Student: What surface of the target does this antibody Fv cover?

Tutor: It covers a patch of a PilZ domain-containing protein from Pseudomonadota, made mostly of beta strands. Arginines are plentiful there, interspersed with aliphatic side chains and a few acidic ones.

Student: The target sequence is: MSTPYPNLKPVLVELRLDEVDSRGGAVAEMIASTARPMALSISPELMWYGFVLNDRGITRITPGTRAHCTISFINHDGAKEVFPCGRVAAFGDGSSTKGLIRIIRFD

The starting heavy chain (HC) and light chain (LC) are: VH: EVQLVQSGAEVKKPGSSVKVSCKASGGTFSKFAISWVRQAPGQGLEWMGVIDLIFRLLNYAQKFQGRVTITADESTSTAYMELSSLRSEDTAVYYCARGLGESPDPFYWGQGTLVTVSS VL: NFMLTQPHSVSESPGKTVTISCTRSSGSIRNSLVQWYQQRPGSAPTTVIYEDSKRASGVPDRFSGSIDSSSNSASLTISGLKTEDEADYYCQSFDFNTYATVFGGGTKLTVL

How should I read the comparisons?

Tutor: Structures and binding changes alike come from a model's assessment of each variant, so they are computed rather than measured. Each trial is compared with the parent sequence, the best design so far. Numbering is sequential along each chain, without an antibody numbering scheme. Binder residues carry HC or LC, and the others belong to the target.

Student: What does LC F96->P do in CDR-L3?

Tutor: Computed binding goes down sharply. The phenylalanine rests against target E14, H68 and I104, whereas the proline variant cannot be placed reliably. Proline removes the aromatic ring and restricts the backbone, and either could matter.

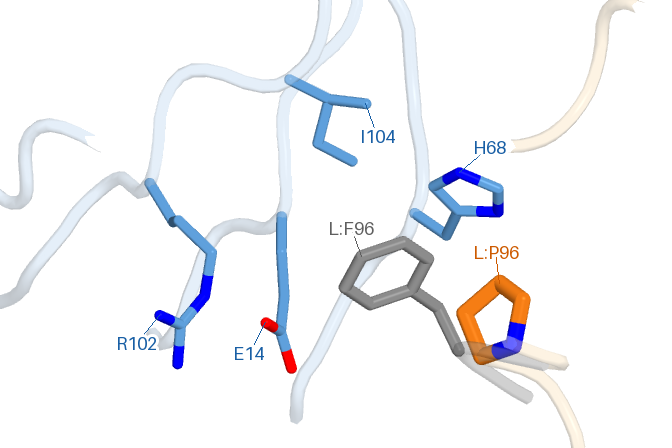
LC F96->P is overlaid on the parent's pose, with the old side chain gray, the new one orange, and target E14, H68, R102 and I104 blue. Dashes in these pictures mark polar contacts in a single prediction; the description keeps to bonds found in a majority of the models.

Student: And HC P104->V, in CDR-H3?

Tutor: Predicted affinity increases, and the mutation joins the parent sequence. Proline lies against target R102, while valine only grazes it, so the contacts don't explain the gain. Freeing the loop's backbone may help.

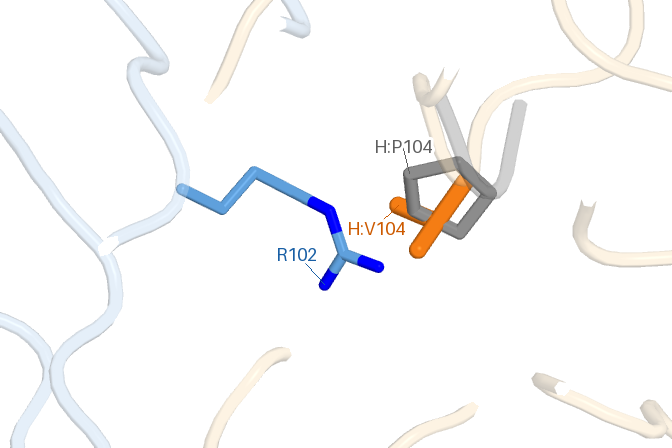
HC P104->V is shown beside target R102.

Student: What about LC Y99->G in CDR-L3?

Tutor: It is predicted to destabilize the complex severely. The tyrosine hydrogen-bonds to target E14 and R102 and leans on E14 and R66. Glycine has no side chain to do either job, and the model finds no dependable binding arrangement.

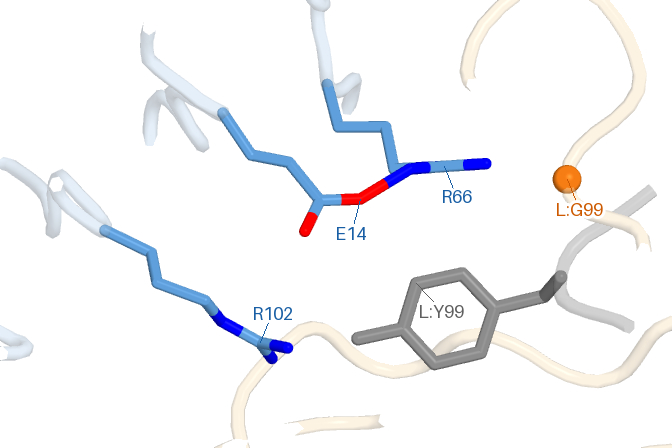
LC Y99->G appears with target E14, R66 and R102.

Student: How do HC L57->Y in CDR-H2 and HC E102->W in CDR-H3 fare together?

Tutor: They are expected to reduce affinity greatly. The leucine touches target R66. The glutamate forms a salt bridge with R87, sits against V88 and has a backbone hydrogen bond to R102. With both aromatics in place, the pose is uncertain. Added bulk or lost charge could be responsible, but neither mutation can be singled out.

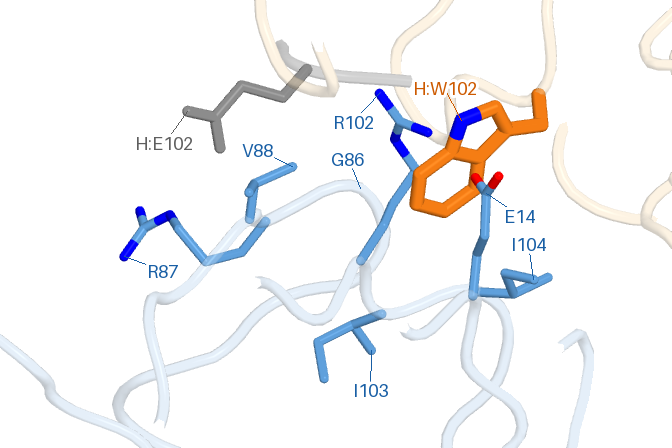
HC E102->W is overlaid on the parent's pose among target E14, G86, R87, V88, R102, I103 and I104.

Student: What happens with HC L57->V?

Tutor: Computed binding goes up, so valine is carried forward. Like leucine, it contacts target R66, while LC F96 loses a backbone hydrogen bond to that arginine. A shorter side chain may fit more comfortably, though the contacts offer no clear reason.

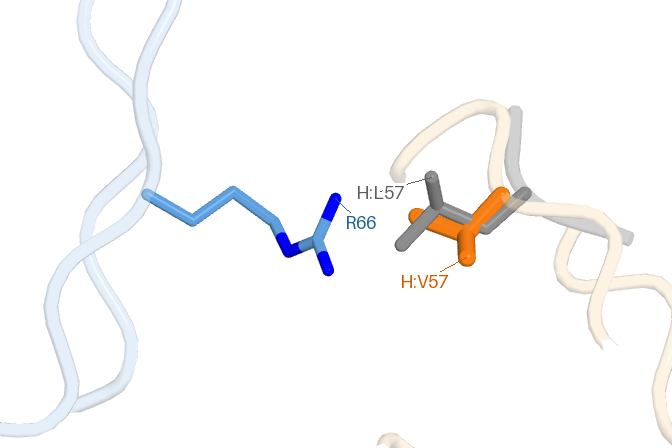
HC L57->V is drawn next to target R66.

Student: And LC S32->E, in CDR-L1?

Tutor: Predicted affinity decreases steeply. The backbone hydrogen bond to target R105 survives, and glutamate adds packing and a hydrogen bond with H68. Elsewhere, HC F55 picks up R66, and LC F96 gains A67 but leaves I104. The larger, charged residue seems to shift its neighbours at a cost the new contacts don't repay.

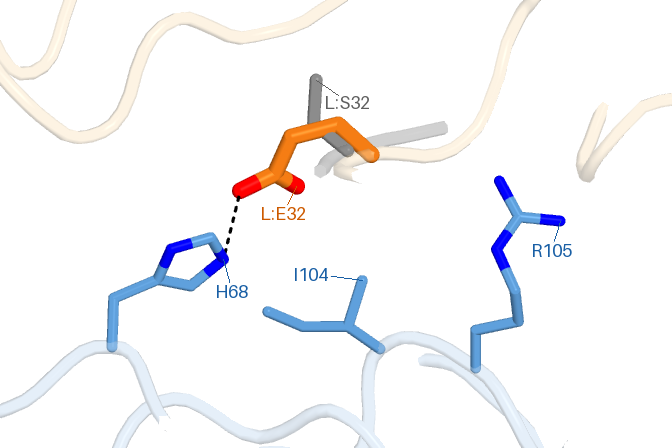
LC S32->E is shown with target H68, I104 and R105.

Student: What comes of pairing HC I54->L in CDR-H2 with LC Y99->D?

Tutor: The pair is predicted to diminish binding heavily. Leucine keeps isoleucine's contact with target V88, reaches L100 and adds a backbone hydrogen bond to R16. Aspartate forms a salt bridge with R66, but gives up tyrosine's hydrogen bonds and puts negative charge near E14. HC E102 also loses its hydrogen bond to the V88 backbone. Losing tyrosine is a plausible cause, given the glycine result, although this trial doesn't isolate it.

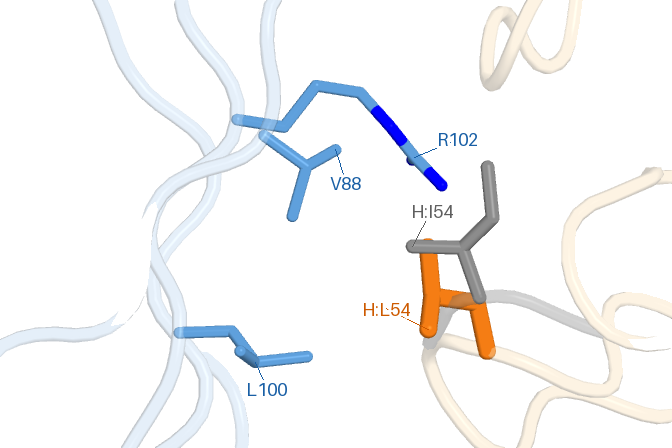
HC I54->L appears with target V88, L100 and R102.

Student: How about HC D52->N in CDR-H2 with LC R30->Y in CDR-L1?

Tutor: Computed binding goes far down. In the parent sequence, HC D52 pairs with target R102, while LC R30 pairs with D107 and has a backbone hydrogen bond to R105. Neutral replacements cannot form those salt bridges, but the variant's placement is too doubtful to show new contacts, and either mutation could be to blame.

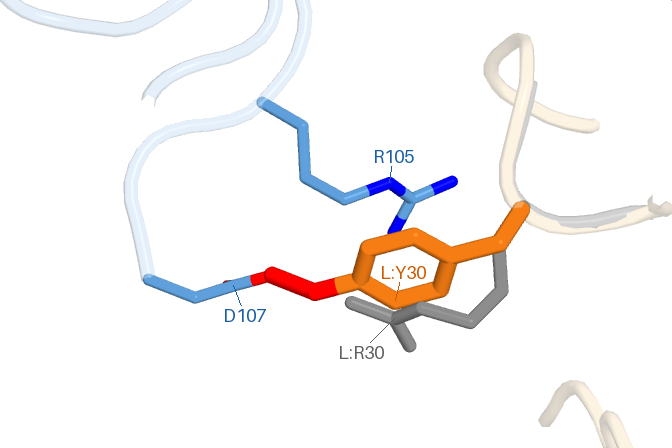
LC R30->Y is drawn beside target R105 and D107.

Student: What does HC E102->L do?

Tutor: It is expected to reduce affinity by a wide margin. Leucine retains the backbone hydrogen bond to target R102, but loses the R87 salt bridge and both the packing and the hydrogen bond with V88. HC F55 also slips off I101. This suggests the carboxylate does work that a hydrocarbon cannot.

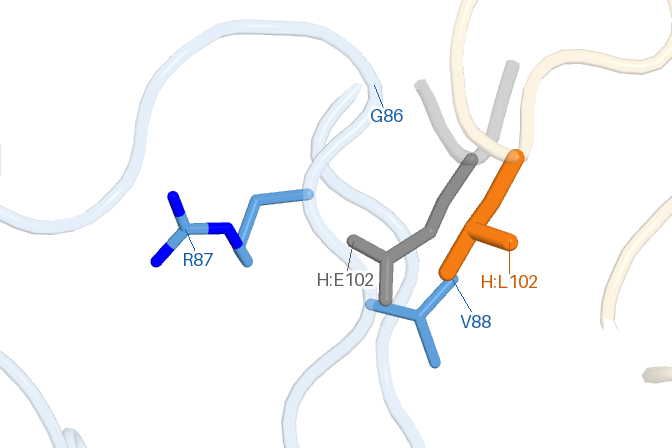
HC E102->L is shown with target G86, R87 and V88.

Student: And HC R56->Q, in CDR-H2?

Tutor: Predicted affinity is essentially unchanged, so the parent sequence stays. The arginine sits near the similarly positive target R16, which glutamine just brushes. Any repulsion there apparently costs little.

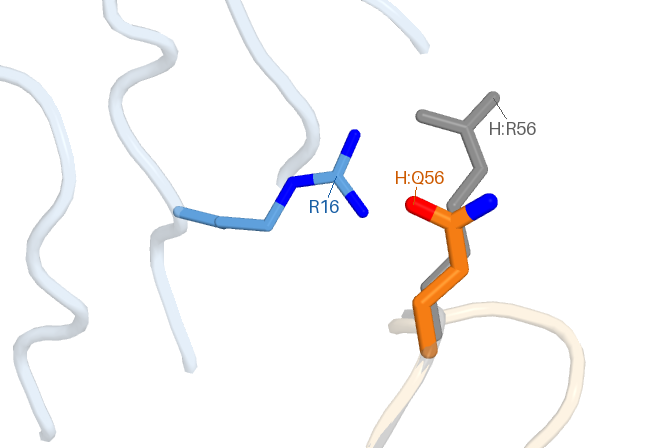
HC R56->Q appears beside target R16.

Student: What about LC R30->W?

Tutor: Computed binding holds about level, and arginine is retained. Tryptophan keeps the backbone hydrogen bond to target R105, trades the D107 salt bridge for a hydrogen bond, and lies against L12 and R105. That packing, with less positive charge near R105, may offset the lost ion pair.

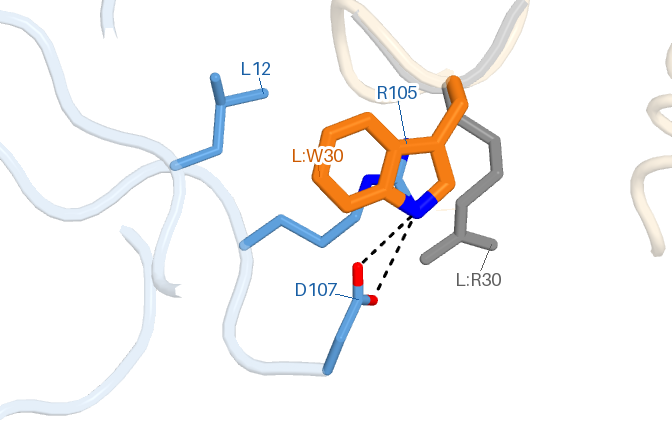
LC R30->W is drawn with target L12, R105 and D107.

Student: How does HC D52->S with HC R56->H turn out?

Tutor: The combination is predicted to destabilize the complex. Serine hydrogen-bonds to target R102 in place of the salt bridge, and histidine replaces a like-charge encounter with a hydrogen bond to R16. HC E102 gains packing with R87 but loses its bond to the V88 backbone. Since HC position 56 tolerates glutamine, the missing aspartate is the likelier cause, though unproven.

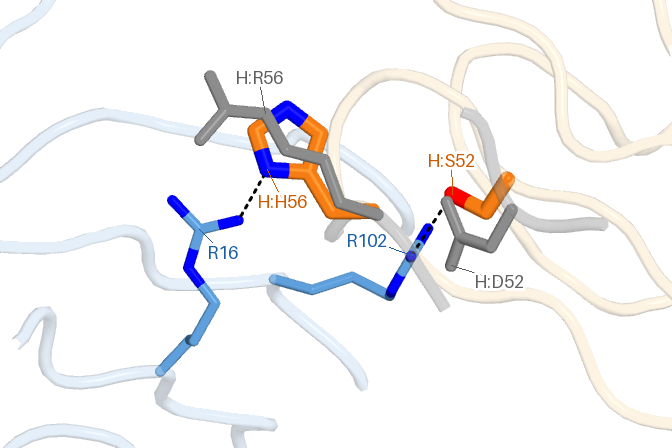
HC R56->H and HC D52->S are shown with target R16 and R102.

Student: And HC F32->S in CDR-H1 together with LC F96->Y?

Tutor: They are expected to enhance affinity, and both enter the parent sequence. Neither residue at HC position 32 touches the target consistently, and tyrosine covers E14, H68 and I104 as phenylalanine does. HC R56 is no longer close to R16, and LC Y99 loses its packing with R66. These contacts don't settle why the pair helps or which mutation is responsible.

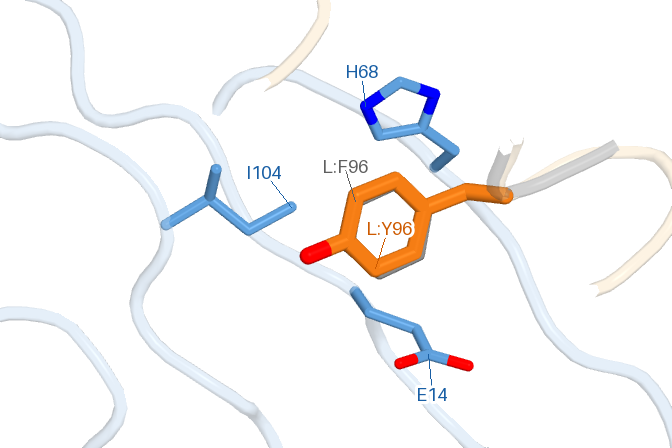
LC F96->Y appears with target E14, H68 and I104.

Student: What does HC A33->V do in CDR-H1?

Tutor: It is predicted to boost binding and is kept. Alanine makes no lasting target contact. Valine only skims R102, but HC V104 now settles against that arginine, so the added bulk may help indirectly by tightening the local fit.

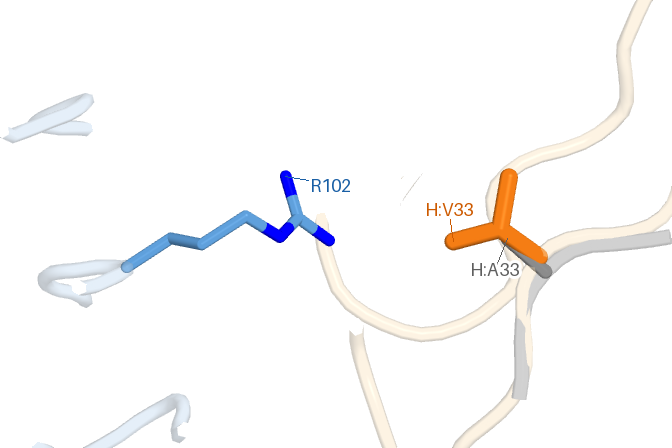
HC A33->V is drawn beside target R102.

Student: What about HC I54->L on its own?

Tutor: Predicted affinity decreases, so isoleucine stays. Both residues contact target V88, and leucine adds a backbone hydrogen bond to R16, which leaves the drop unexplained. Isoleucine's branching near the backbone may suit this spot better.

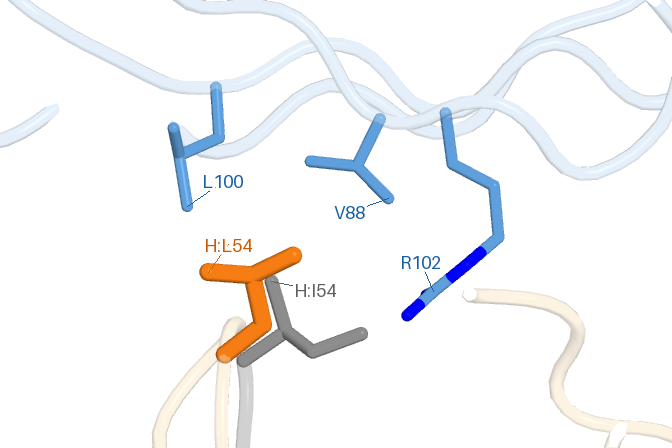
HC I54->L is shown with target V88, L100 and R102.

Student: Which design comes out best overall?

Tutor: The one carrying HC F32->S, HC A33->V, HC L57->V, HC P104->V and LC F96->Y. Its computed binding is far above the start's, and its interface is predicted with confidence.

Its sequence is: VH: EVQLVQSGAEVKKPGSSVKVSCKASGGTFSKSVISWVRQAPGQGLEWMGVIDLIFRVLNYAQKFQGRVTITADESTSTAYMELSSLRSEDTAVYYCARGLGESVDPFYWGQGTLVTVSS VL: NFMLTQPHSVSESPGKTVTISCTRSSGSIRNSLVQWYQQRPGSAPTTVIYEDSKRASGVPDRFSGSIDSSSNSASLTISGLKTEDEADYYCQSFDYNTYATVFGGGTKLTVL

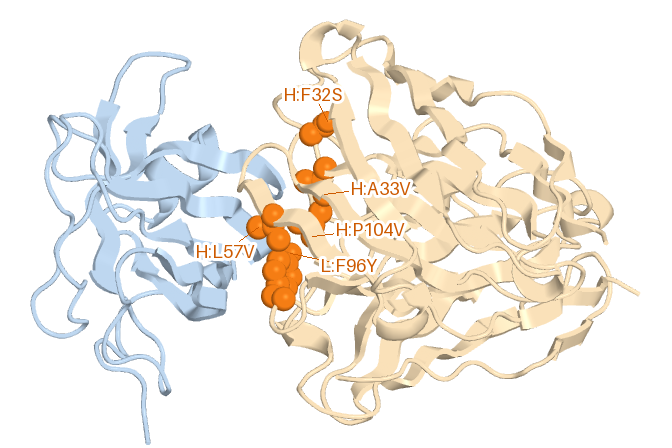
The final complex shows the target in pale blue and the binder in pale orange, with side chains that differ from the start as orange spheres.

Student: So what does this target want from a binder?

Tutor: The predictions favor acids facing its arginines. HC D52 pairs with target R102, and LC D52, which no trial varies, pairs with R105. HC E102 lies against V88 and reaches R87 in some parent structures, though not the final one.

They also favor aromatics around target E14: tyrosine at LC 99 to hydrogen-bond with E14 and R102, and phenylalanine or tyrosine at LC 96 to cover H68 and I104. HC F55, also never varied, spreads across the strands from E14 and R16 to V88 and L100. Beta-branched side chains suit the surrounding positions, with valine at HC 33, HC 57 and HC 104 and isoleucine at HC 54. There is some latitude at HC 56, which accepts glutamine, and LC 30, which accepts tryptophan.

The predictions argue against removing the CDR-L3 aromatic rings, making HC E102 hydrophobic, replacing the small LC S32 with glutamate or putting leucine at HC 54, and probably against neutralizing HC D52.